Interface changes in an antibody Fv designed against a ModE family regulator

The target was a putative ModE family transcriptional regulator from Pseudomonadota, or possibly one domain of it: MMNDPRISLRLHFESGLTFGRGKADLLQAIDEEGSISAAGRRMGMSYRRAWSLVEEMNLHFATPLVDSSRGGAKGGGAQLTERGRQALSDYRALEALLRDQGAGLLARLRGSQRSASS

Starting Fv, with heavy (HC) and light (LC) chains each numbered sequentially: VH: EVQLQQSGPELVKPGASVKISCKTSGYTSTSYFMYWVKQSLGKSLEWIGGNSPYKDRATYKQFFKGKATLTVDKSSSTAYMELRSLTSEDSAVYYCARDDHDDDTVDYFWGQGTSVTVSS VL: DIVMTQSQKFMSTSVGDRVSVTCKSSQNVDFAVAWYQQKPGQSPKALIYSADKRLSGVPDHFTGSGSGTDFTLTISNVQSADLAEYFCQQELEMIDTFGGGTKLEIK

Predicted complex (target, then binder):
């Protein structure tokens, strides 16, 4: 029995910013871990990469999504701003909408896949 | 495809300065970090410093503070490194490099290198 | 600064062999290590990031492993095209450092 296709949702803003599951997962990890360094570690990315993704998001939104304090030697404490929580929530809601409202379409697409054993 | 094109070779006298350019072309991620690396003949790679396109200030390895000045053209995809007060120990190949990342991809790009020869 | 040490400067091998290039960091860098290949006269090329993740287009006979302070790049079934120098790099902090390099020679 085949599962439904996995959906990869990525938003492309006119500013050039892309915002997809990776950035959403990073925001969630920052919220749960309380630091960019720990969030990056959880996601398998270096502090430099996690920091770059945060800085990109903070630059492209009207107000920052992540508020970083001047923390310790391996990266500071960080938390989502109200805008950051809203952006994460909106992205997750879009993912859920696609999954829930698209379930019939996903099932039909899955059902028309070529069988590996046929 | 992303390409980093560096300015050509430099032959200069001790005490002079040089400014090396690094232009990025092709479609690129908006999440990236630019940095510069020195490689003396037969030696390892030395990280000099890096620029974020989102901040005005570069980060430098301590040894290169005062030697190198890194800037980025805010309106283009061109980074610059100026090396000052050149000595024979500054003779090397200098690379610009860029690590691009997005939600589910990571790519590393390197320029072709710029040879700097300091000769009396 | 975090020091990355590659204790072997030269390694000699034959096509088809398995070789391991090692790298040790002076402090815990978790998994934040990249491996680079530099062929003579060329720019470095990244092979591995985050200790064990291959970049797109990198052959699967290159394998990264390790965490903490000890890291290994393994080249299984060595090819003549693998003649190069290999560098590790820590990527944990904003300021990077590279290992001293290991030159792989093919007999």
């Amino acid at each position: 029995m085949m599962n439904d296709p996995r959906i990869s949702l990525r938003l492309h803003f006119e500013s050039g910013l892309t915002f997809g599951r990776g950035k959403a997962d990073l925001l969630q990890a920052i919220d749960e871990e309380g630091s960019i360094s720990a969030a990056g570690r959880r996601m398998g990315m270096s502090y430099r990469r996690a920091w770059s993704l945060v800085e990109e998001m903070n630059l492209h939104f009207a107000t920052p999504l992540v508020d970083s304090s001047r923390g310790g030697a391996k990266g500071g404490g960080a938390q989502l701003t109200e805008r950051g929580r809203q952006a994460l929530s909106d992205y997750r809601a879009l993912e859920a909408l696609l999954r829930d409202q698209g379930a019939g379409l996903l099932a039909r697409l899955r059902g028309s896949q070529r069988s590996a054993s046929s | 495809e992303v390409q980093l094109q560096q300015s050509g070779p430099e032959l200069v006298k001790p005490g002079a300065s040089v400014k090396i350019s690094c232009k990025t072309s092709g479609y690129t991620s908006t999440s990236y970090f630019m940095y510069w690396v020195k490689q003396s003949l037969g030696k390892s790679l030395e990280w000099i410093g890096g620029n974020s396109p989102y901040k005005d200030r570069a980060t430098y390895k301590q040894f290169f503070k005062g030697k190198a000045t890194l800037t980025v053209d805010k309106s283009s995809s061109t980074a610059y490194m100026e090396l000052r007060s050149l000595t024979s120990e500054d003779s090397a190949v200098y690379y610009c490099a860029r690590d691009d990342h997005d939600d589910d991809t990571v790519d590393y790009f390197w320029g072709q290198g710029t040879s700097v020869t300091v000769s009396s | 600064d975090i020091v990355m040490t590659q204790s072997q400067k030269f390694m000699s091998t034959s096509v088809g062999d398995r070789v391991s290039v090692t790298c040790k960091s002076s402090q815990n860098v978790d998994f934040a290590v990249a491996w680079y290949q530099q062929k003579p006269g060329q720019s470095p090329k990244a092979l591995i990031y985050s200790a064990d993740k291959r970049l797109s287009g990198v052959p699967d006979h290159f394998t990264g492993s390790g965490s903490g302070t000890d890291f290994t790049l393994t080249i299984s079934n060595v090819q003549s095209a693998d003649l190069a120098e290999y560098f590790c790099q820590q990527e944990l902090e904003m300021i990077d450092t590279f290992g001293g390099g290991t030159k792989l020679e093919i007999k």

All structures and outcomes below were predicted computationally, and none was tested by experiment.

(1) The first mutant combined HC S31A and HC D99E. In the starting design, S31 in CDR-H1 lay against target E56, and D99 in CDR-H3 formed a salt bridge with target R48. Predicted affinity rose, and this mutant became the baseline. A31 touched target S52 as well as E56, and E99 kept the salt bridge. The backbones of HC D102 and D103 gained hydrogen bonds to target R49, while HC H101 and Y54 lost some contacts. The longer acid may have let CDR-H3 settle more favorably, although neither change was tested alone.

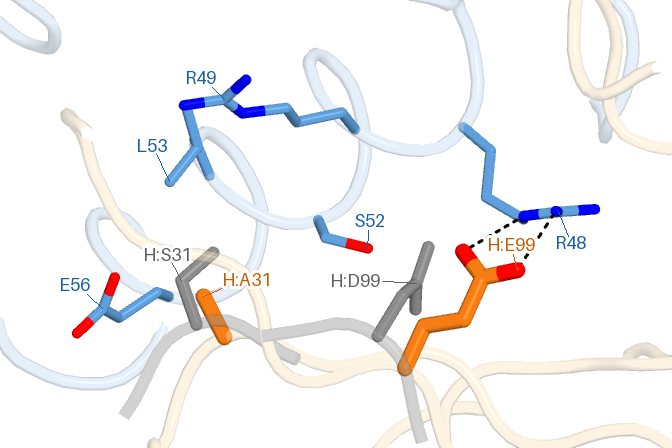
HC S31A and D99E near target R48, S52 and E56, with old side chains in gray, new ones in orange and target residues in blue. Here and below, any dashes link polar atoms that lie close in one sampled model; the discussion ignores those that don't recur across predictions.

(2) HC F33S was paired with HC D103T. F33 rested on target R48, while D103 formed salt bridges with target R10 and K23 and a hydrogen bond with the backbone of target G20. The mutant was a much poorer predicted binder than the baseline. No reliable binding pose emerged. Loss of the aromatic ring, the negative charge or both could have been responsible.

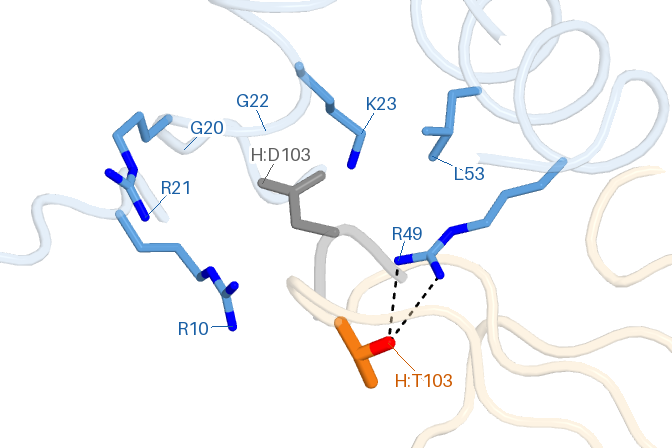
HC D103T near target R10, G20, K23 and R49.

(3) HC F33Y added a hydroxyl to the CDR-H1 ring that contacted target R48. Predicted affinity fell sharply. The complex could not be modelled with confidence, so no contacts explained the result, but the site may have lacked room or a bonding partner for a polar group at the ring's tip.

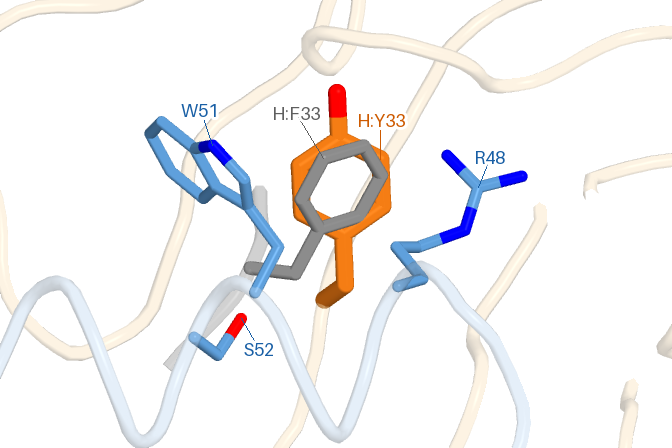
HC F33Y beside target R48, W51 and S52.

(4) HC D103N replaced the acid that bridged target R10 and K23 with a neutral amide of similar shape. This change was expected to hurt binding severely. The Fv had no dependable placement on the target. Because side-chain size was nearly preserved, the result suggested that this basic patch required a negative charge.

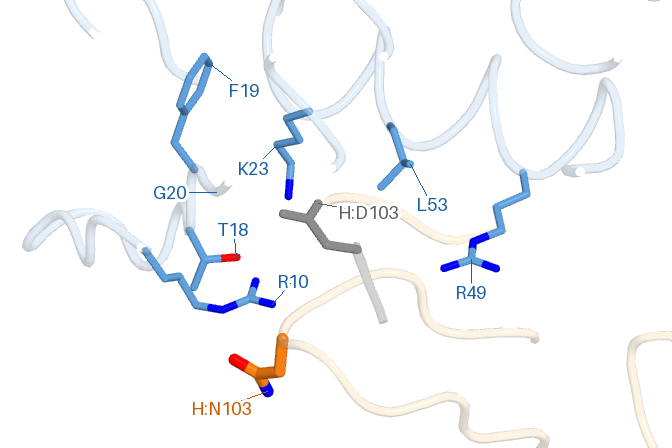
HC D103N laid onto the baseline pose, near target R10, G20 and K23.

(5) HC K55F was made together with LC L92I. K55 in CDR-H2 only grazed target W51 and E55, and L92 in CDR-L3 shared a backbone-to-backbone hydrogen bond with target Y47. The result was a poorer predicted binder. The pose shifted, with F55 lying against target L59 and I92 touching target Y47 without that bond. The new nonpolar contacts perhaps failed to make up for the lost backbone pairing, but the two changes could not be separated.

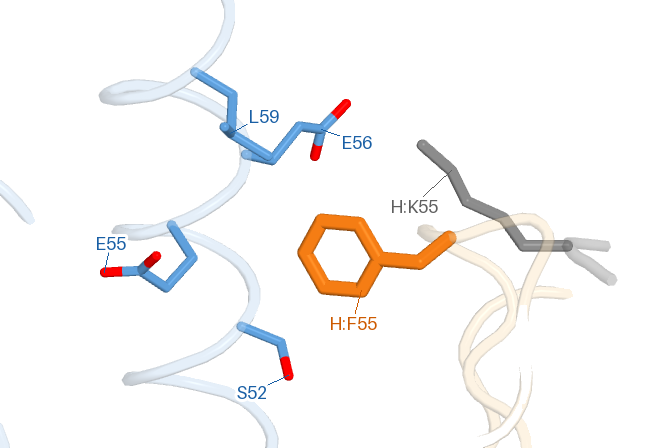
HC K55F near target E55 and L59, with the baseline binder laid onto the new pose.

(6) HC H101D put an acid in place of a CDR-H3 histidine that lay against target R48, R49 and S52 and hydrogen-bonded to the serine. A large fall in predicted affinity followed, and the binding mode was left uncertain. Despite the nearby target arginines, a ring seemed more useful here than another negative charge.

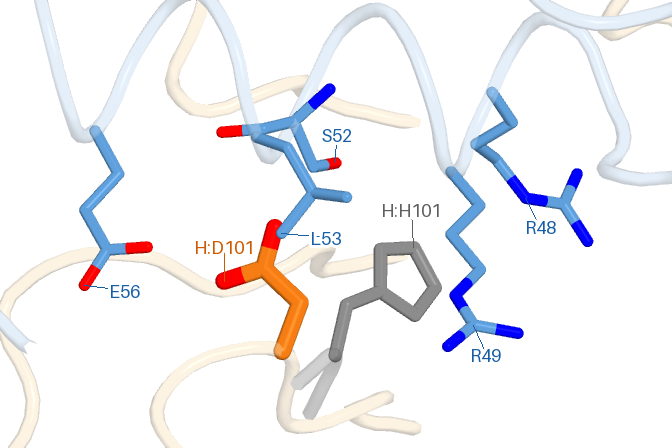
HC H101D laid onto the baseline pose, near target R48, R49 and S52.

(7) HC S52N enlarged a CDR-H2 residue that had no consistent contact with the target in the baseline. The mutant was a far poorer predicted binder. N52 reached target W51, a contact that did not explain the loss. The amide may have been too bulky for this part of the loop.

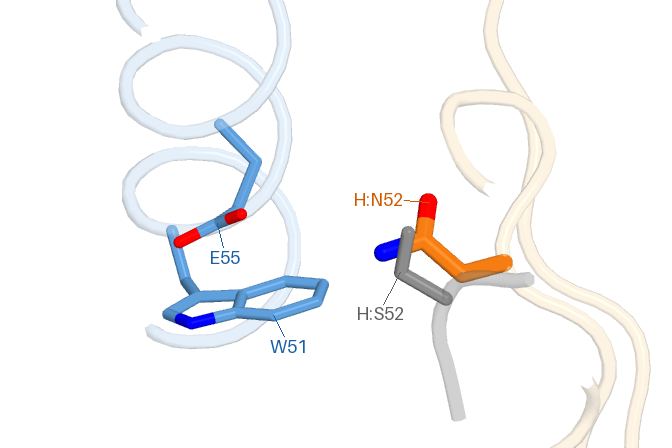
HC S52N beside target W51 and E55.

(8) HC T105I removed the hydroxyl from a CDR-H3 residue that brushed target R49 and made it larger and more hydrophobic. Predicted affinity fell. I105 still made only marginal contact. Although LC D30 gained contact with target R41, HC D102 lost its backbone hydrogen bond to target R49 and HC D103 its salt bridge with target K23. The threonine may therefore have helped to position its acidic neighbors.

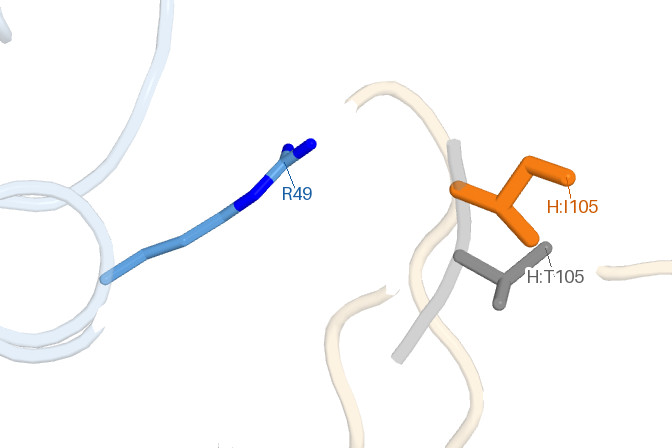
HC T105I beside target R49.

(9) HC H101Y substituted a larger ring for the histidine that contacted target R48 and R49 and hydrogen-bonded to target S52. This mutant was a better predicted binder and became the baseline. Y101 stayed against target R49 and S52, but its hydrogen bond went to target R48. Tyrosine probably suited the site because it preserved a flat surface against the helix while offering a polar group to the arginine.

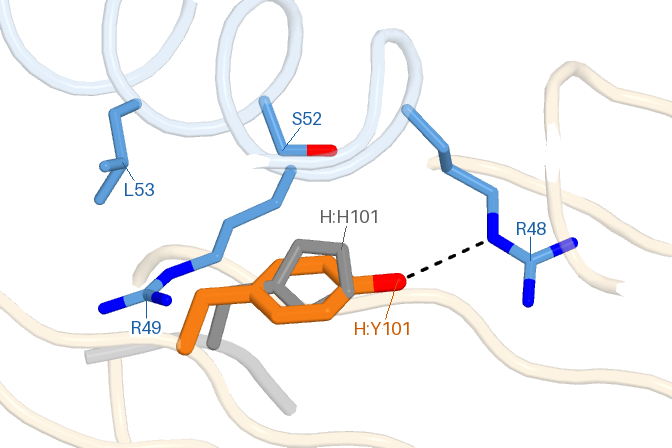
HC H101Y near target R48, R49, S52 and L53.

(10) HC Y101G and HC D104Q removed, respectively, the ring that engaged target R48, R49 and S52 and a charge paired with target R10. Together they were expected to hurt binding greatly. No convincing complex was obtained. Glycine could have left a gap and loosened the loop, and glutamine could not form a salt bridge, but their separate costs were unknown.

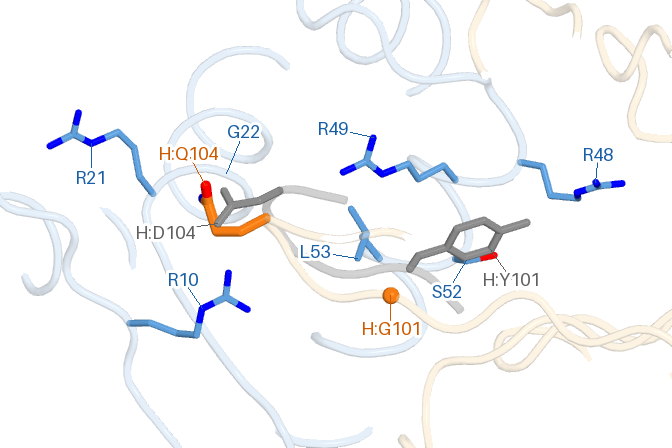
HC Y101G and D104Q laid onto the baseline pose, near target R10, R48, R49 and S52.

(11) HC K55R was combined with LC D96Q. In the baseline, K55 leaned on target W51, and D96 in CDR-L3 formed a salt bridge with target R48. The pair gave a poorer predicted binder. R55 contacted target E55 instead, Q96 touched target R48 without charge pairing, and LC F31 lost contact with target M45. The missing salt bridge was a plausible cause, though the HC change may also have contributed.

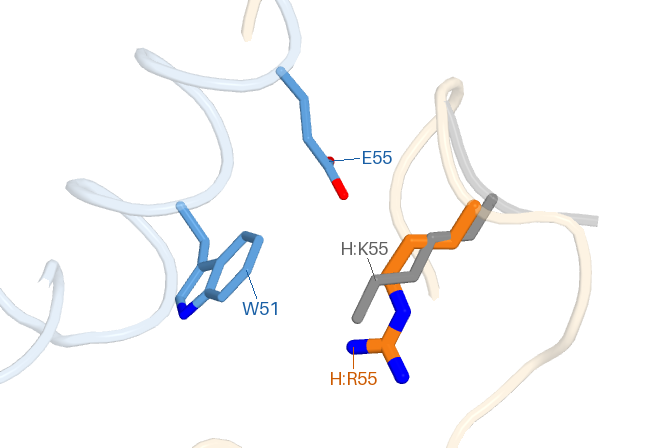
HC K55R beside target W51 and E55.

(12) HC Y54I accompanied HC D103E. Y54 in CDR-H2 lay across target E55, E56 and L59, while D103 hydrogen-bonded to the target backbone from G20 to K23 and formed a salt bridge with K23. Predicted affinity rose, and both changes entered the baseline. I54 touched only target L59. E103 kept the bonds to the backbone of target G20, G22 and K23, and its salt bridge moved to target R10. The backbones of LC L92 and E93 also gained hydrogen bonds to target R48. Glutamate's extra length may have helped it span the arginine and the backbone site, but the gain could not be assigned to either change alone.

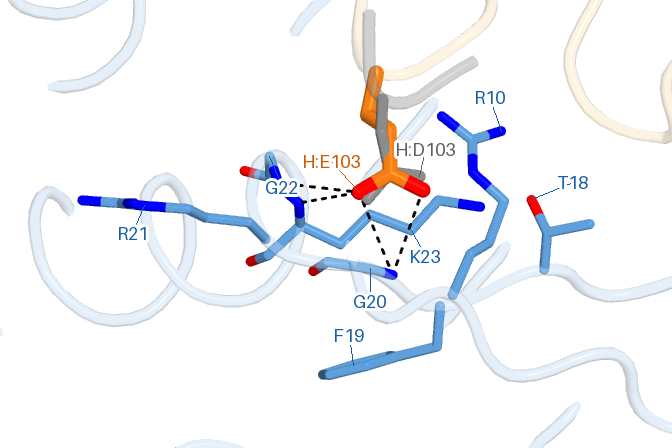
HC D103E near target R10 and the segment from T18 to K23.

(13) HC D104E and LC A32E were introduced together. D104 formed a salt bridge with target R10, and A32 in CDR-L1 scarcely reached target S46. The combination was expected to hurt binding. E32 contacted target S46 and hydrogen-bonded to the backbone of target Y47, but E104 lost the salt bridge. Hydrogen bonds from HC E103 to target G22 and from LC L92 to target Y47 also disappeared. The larger side chains appeared to disturb more than they added.

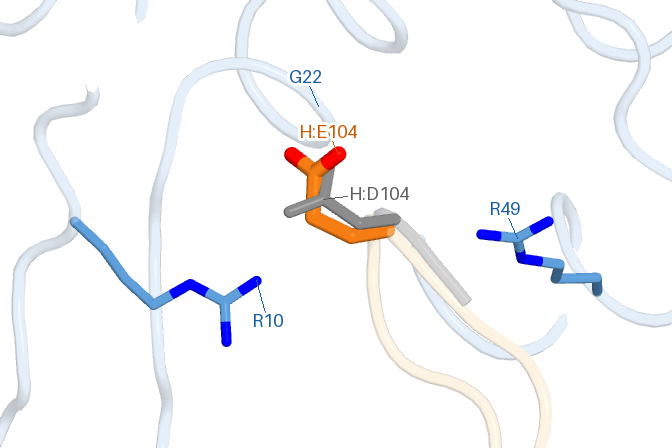
HC D104E near target R10, G22 and R49.

(14) HC S29F placed a bulky ring at a CDR-H1 position with no persistent target contact. Predicted affinity fell steeply, and the pose became unreliable. No lost contact of the serine could account for this; phenylalanine may instead have distorted the loop carrying the interface residues HC T30, A31 and F33.

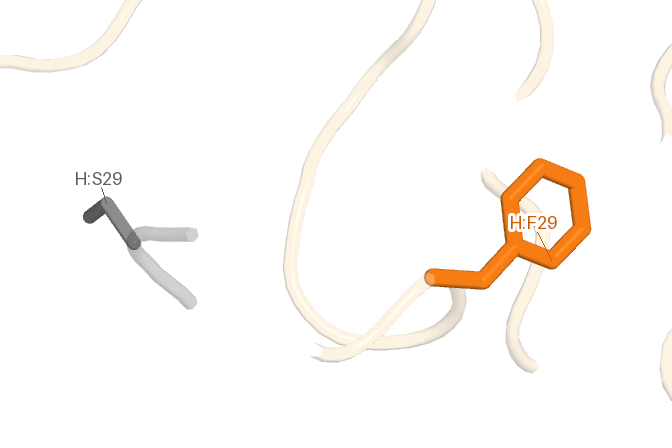
HC S29F laid onto the baseline pose, with no target residue close enough to be drawn.

(15) HC S29F was next combined with LC A32E, replacing a serine that made no stable target contact and an alanine that skimmed target S46. This was a much poorer predicted binder than the baseline. Its position on the target was unresolved. S29F alone had sufficed for a large loss, and A32E evidently did not offset it.

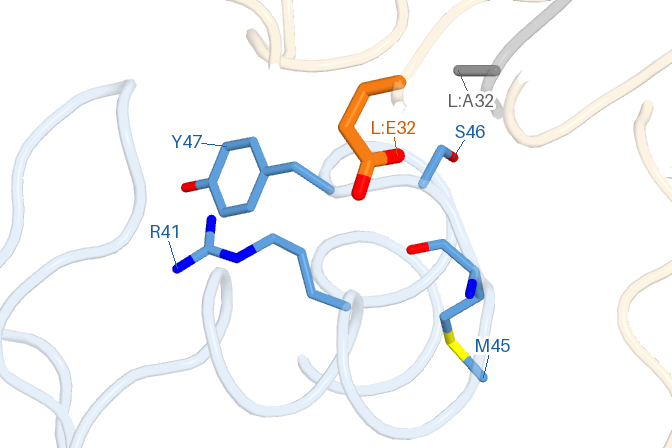
LC A32E near target R41, M45, S46 and Y47.

(16) HC Y101K was paired with LC F31Y. Y101 hydrogen-bonded to target R48 and rested on target R49 and S52, while F31 in CDR-L1 covered target G44. The changes were expected to hurt binding substantially. No trustworthy pose was found. Lysine would have removed the ring and brought a positive charge close to the arginines, although a cost from the added LC hydroxyl could not be excluded.

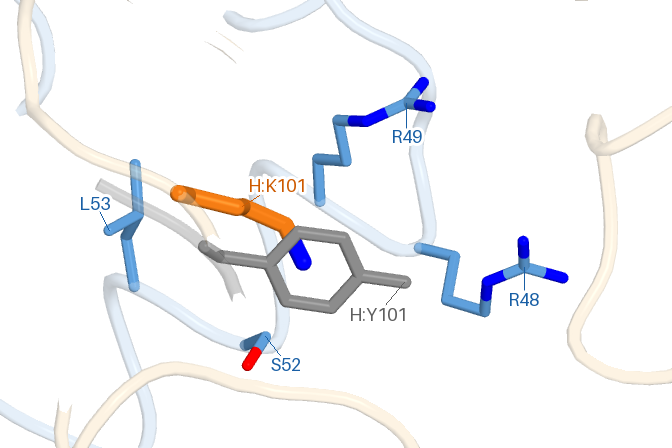
HC Y101K near target R48, R49 and S52.

(17) HC E103F was made with LC Y49F. E103 paired with target R10 and bonded to the backbone of target G20, G22 and K23, whereas the framework residue Y49 made only glancing contact with target R49. Predicted affinity fell far below the baseline, and no well-defined complex resulted. Phenylalanine could supply none of the carboxylate's polar interactions, which was the likelier explanation, but the LC change was not examined alone.

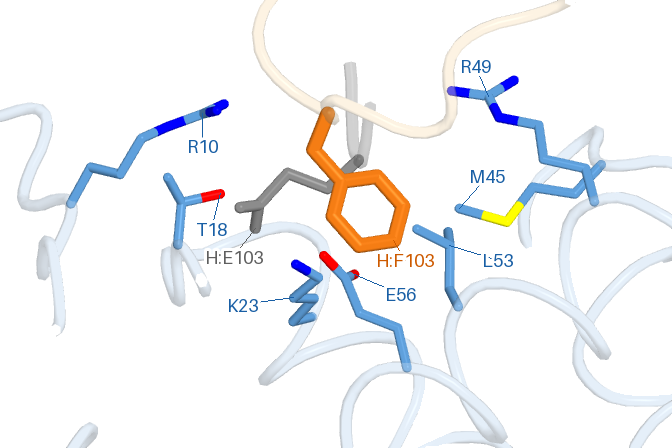
HC E103F laid onto the baseline pose, near target R10, K23 and R49.

The best design was mutant 12, a far better predicted binder than the starting Fv, with a confidently modelled interface. It carried HC S31A, Y54I, D99E, H101Y and D103E, and its LC was unchanged.

Final sequence: VH: EVQLQQSGPELVKPGASVKISCKTSGYTSTAYFMYWVKQSLGKSLEWIGGNSPIKDRATYKQFFKGKATLTVDKSSSTAYMELRSLTSEDSAVYYCAREDYDEDTVDYFWGQGTSVTVSS VL: DIVMTQSQKFMSTSVGDRVSVTCKSSQNVDFAVAWYQQKPGQSPKALIYSADKRLSGVPDHFTGSGSGTDFTLTISNVQSADLAEYFCQQELEMIDTFGGGTKLEIK

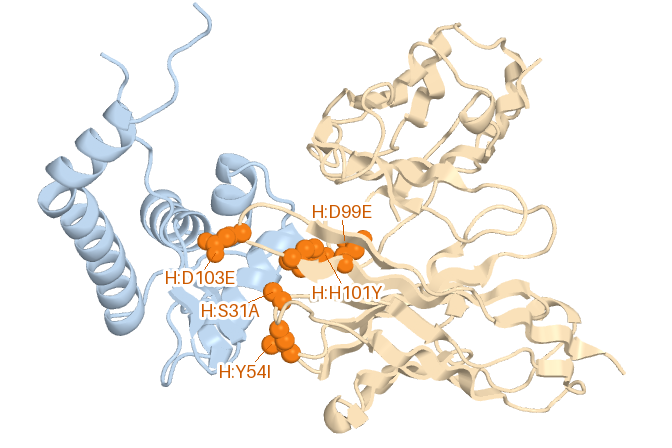
The final complex, with the target in pale blue, the binder in pale orange and side chains that differ from the start as orange spheres.

Overall, the predictions favored an acidic binder addressing two basic regions of the target. At the first, HC D102, E103 and D104 surrounded target R10, and E103 also bonded to the target backbone between G20 and K23. HC position 103 appeared to need a carboxylate, since even asparagine failed there, while aspartate at HC 104 held a salt bridge that glutamate lost in a double mutant. At the second, HC E99, LC E91 and LC D96 paired with target R48, flanked by HC F33 and Y101. Phenylalanine was preferred to tyrosine at HC 33, and tyrosine to histidine at HC 101, where every mutant lacking a ring fared much worse.

Around these sites, the favored design kept the CDR-L3 backbone bonded to target Y47 and R48, and HC T30 bonded to target E56. It also placed nonpolar side chains on target L59 (HC I54), W51 (LC M94) and G44 (LC F31). The predictions argued against neutralizing the interface acids, putting a charged side chain in place of the ring at HC 101, or enlarging HC S29, S52 or T105, small polar residues that mattered despite having little direct contact with the target.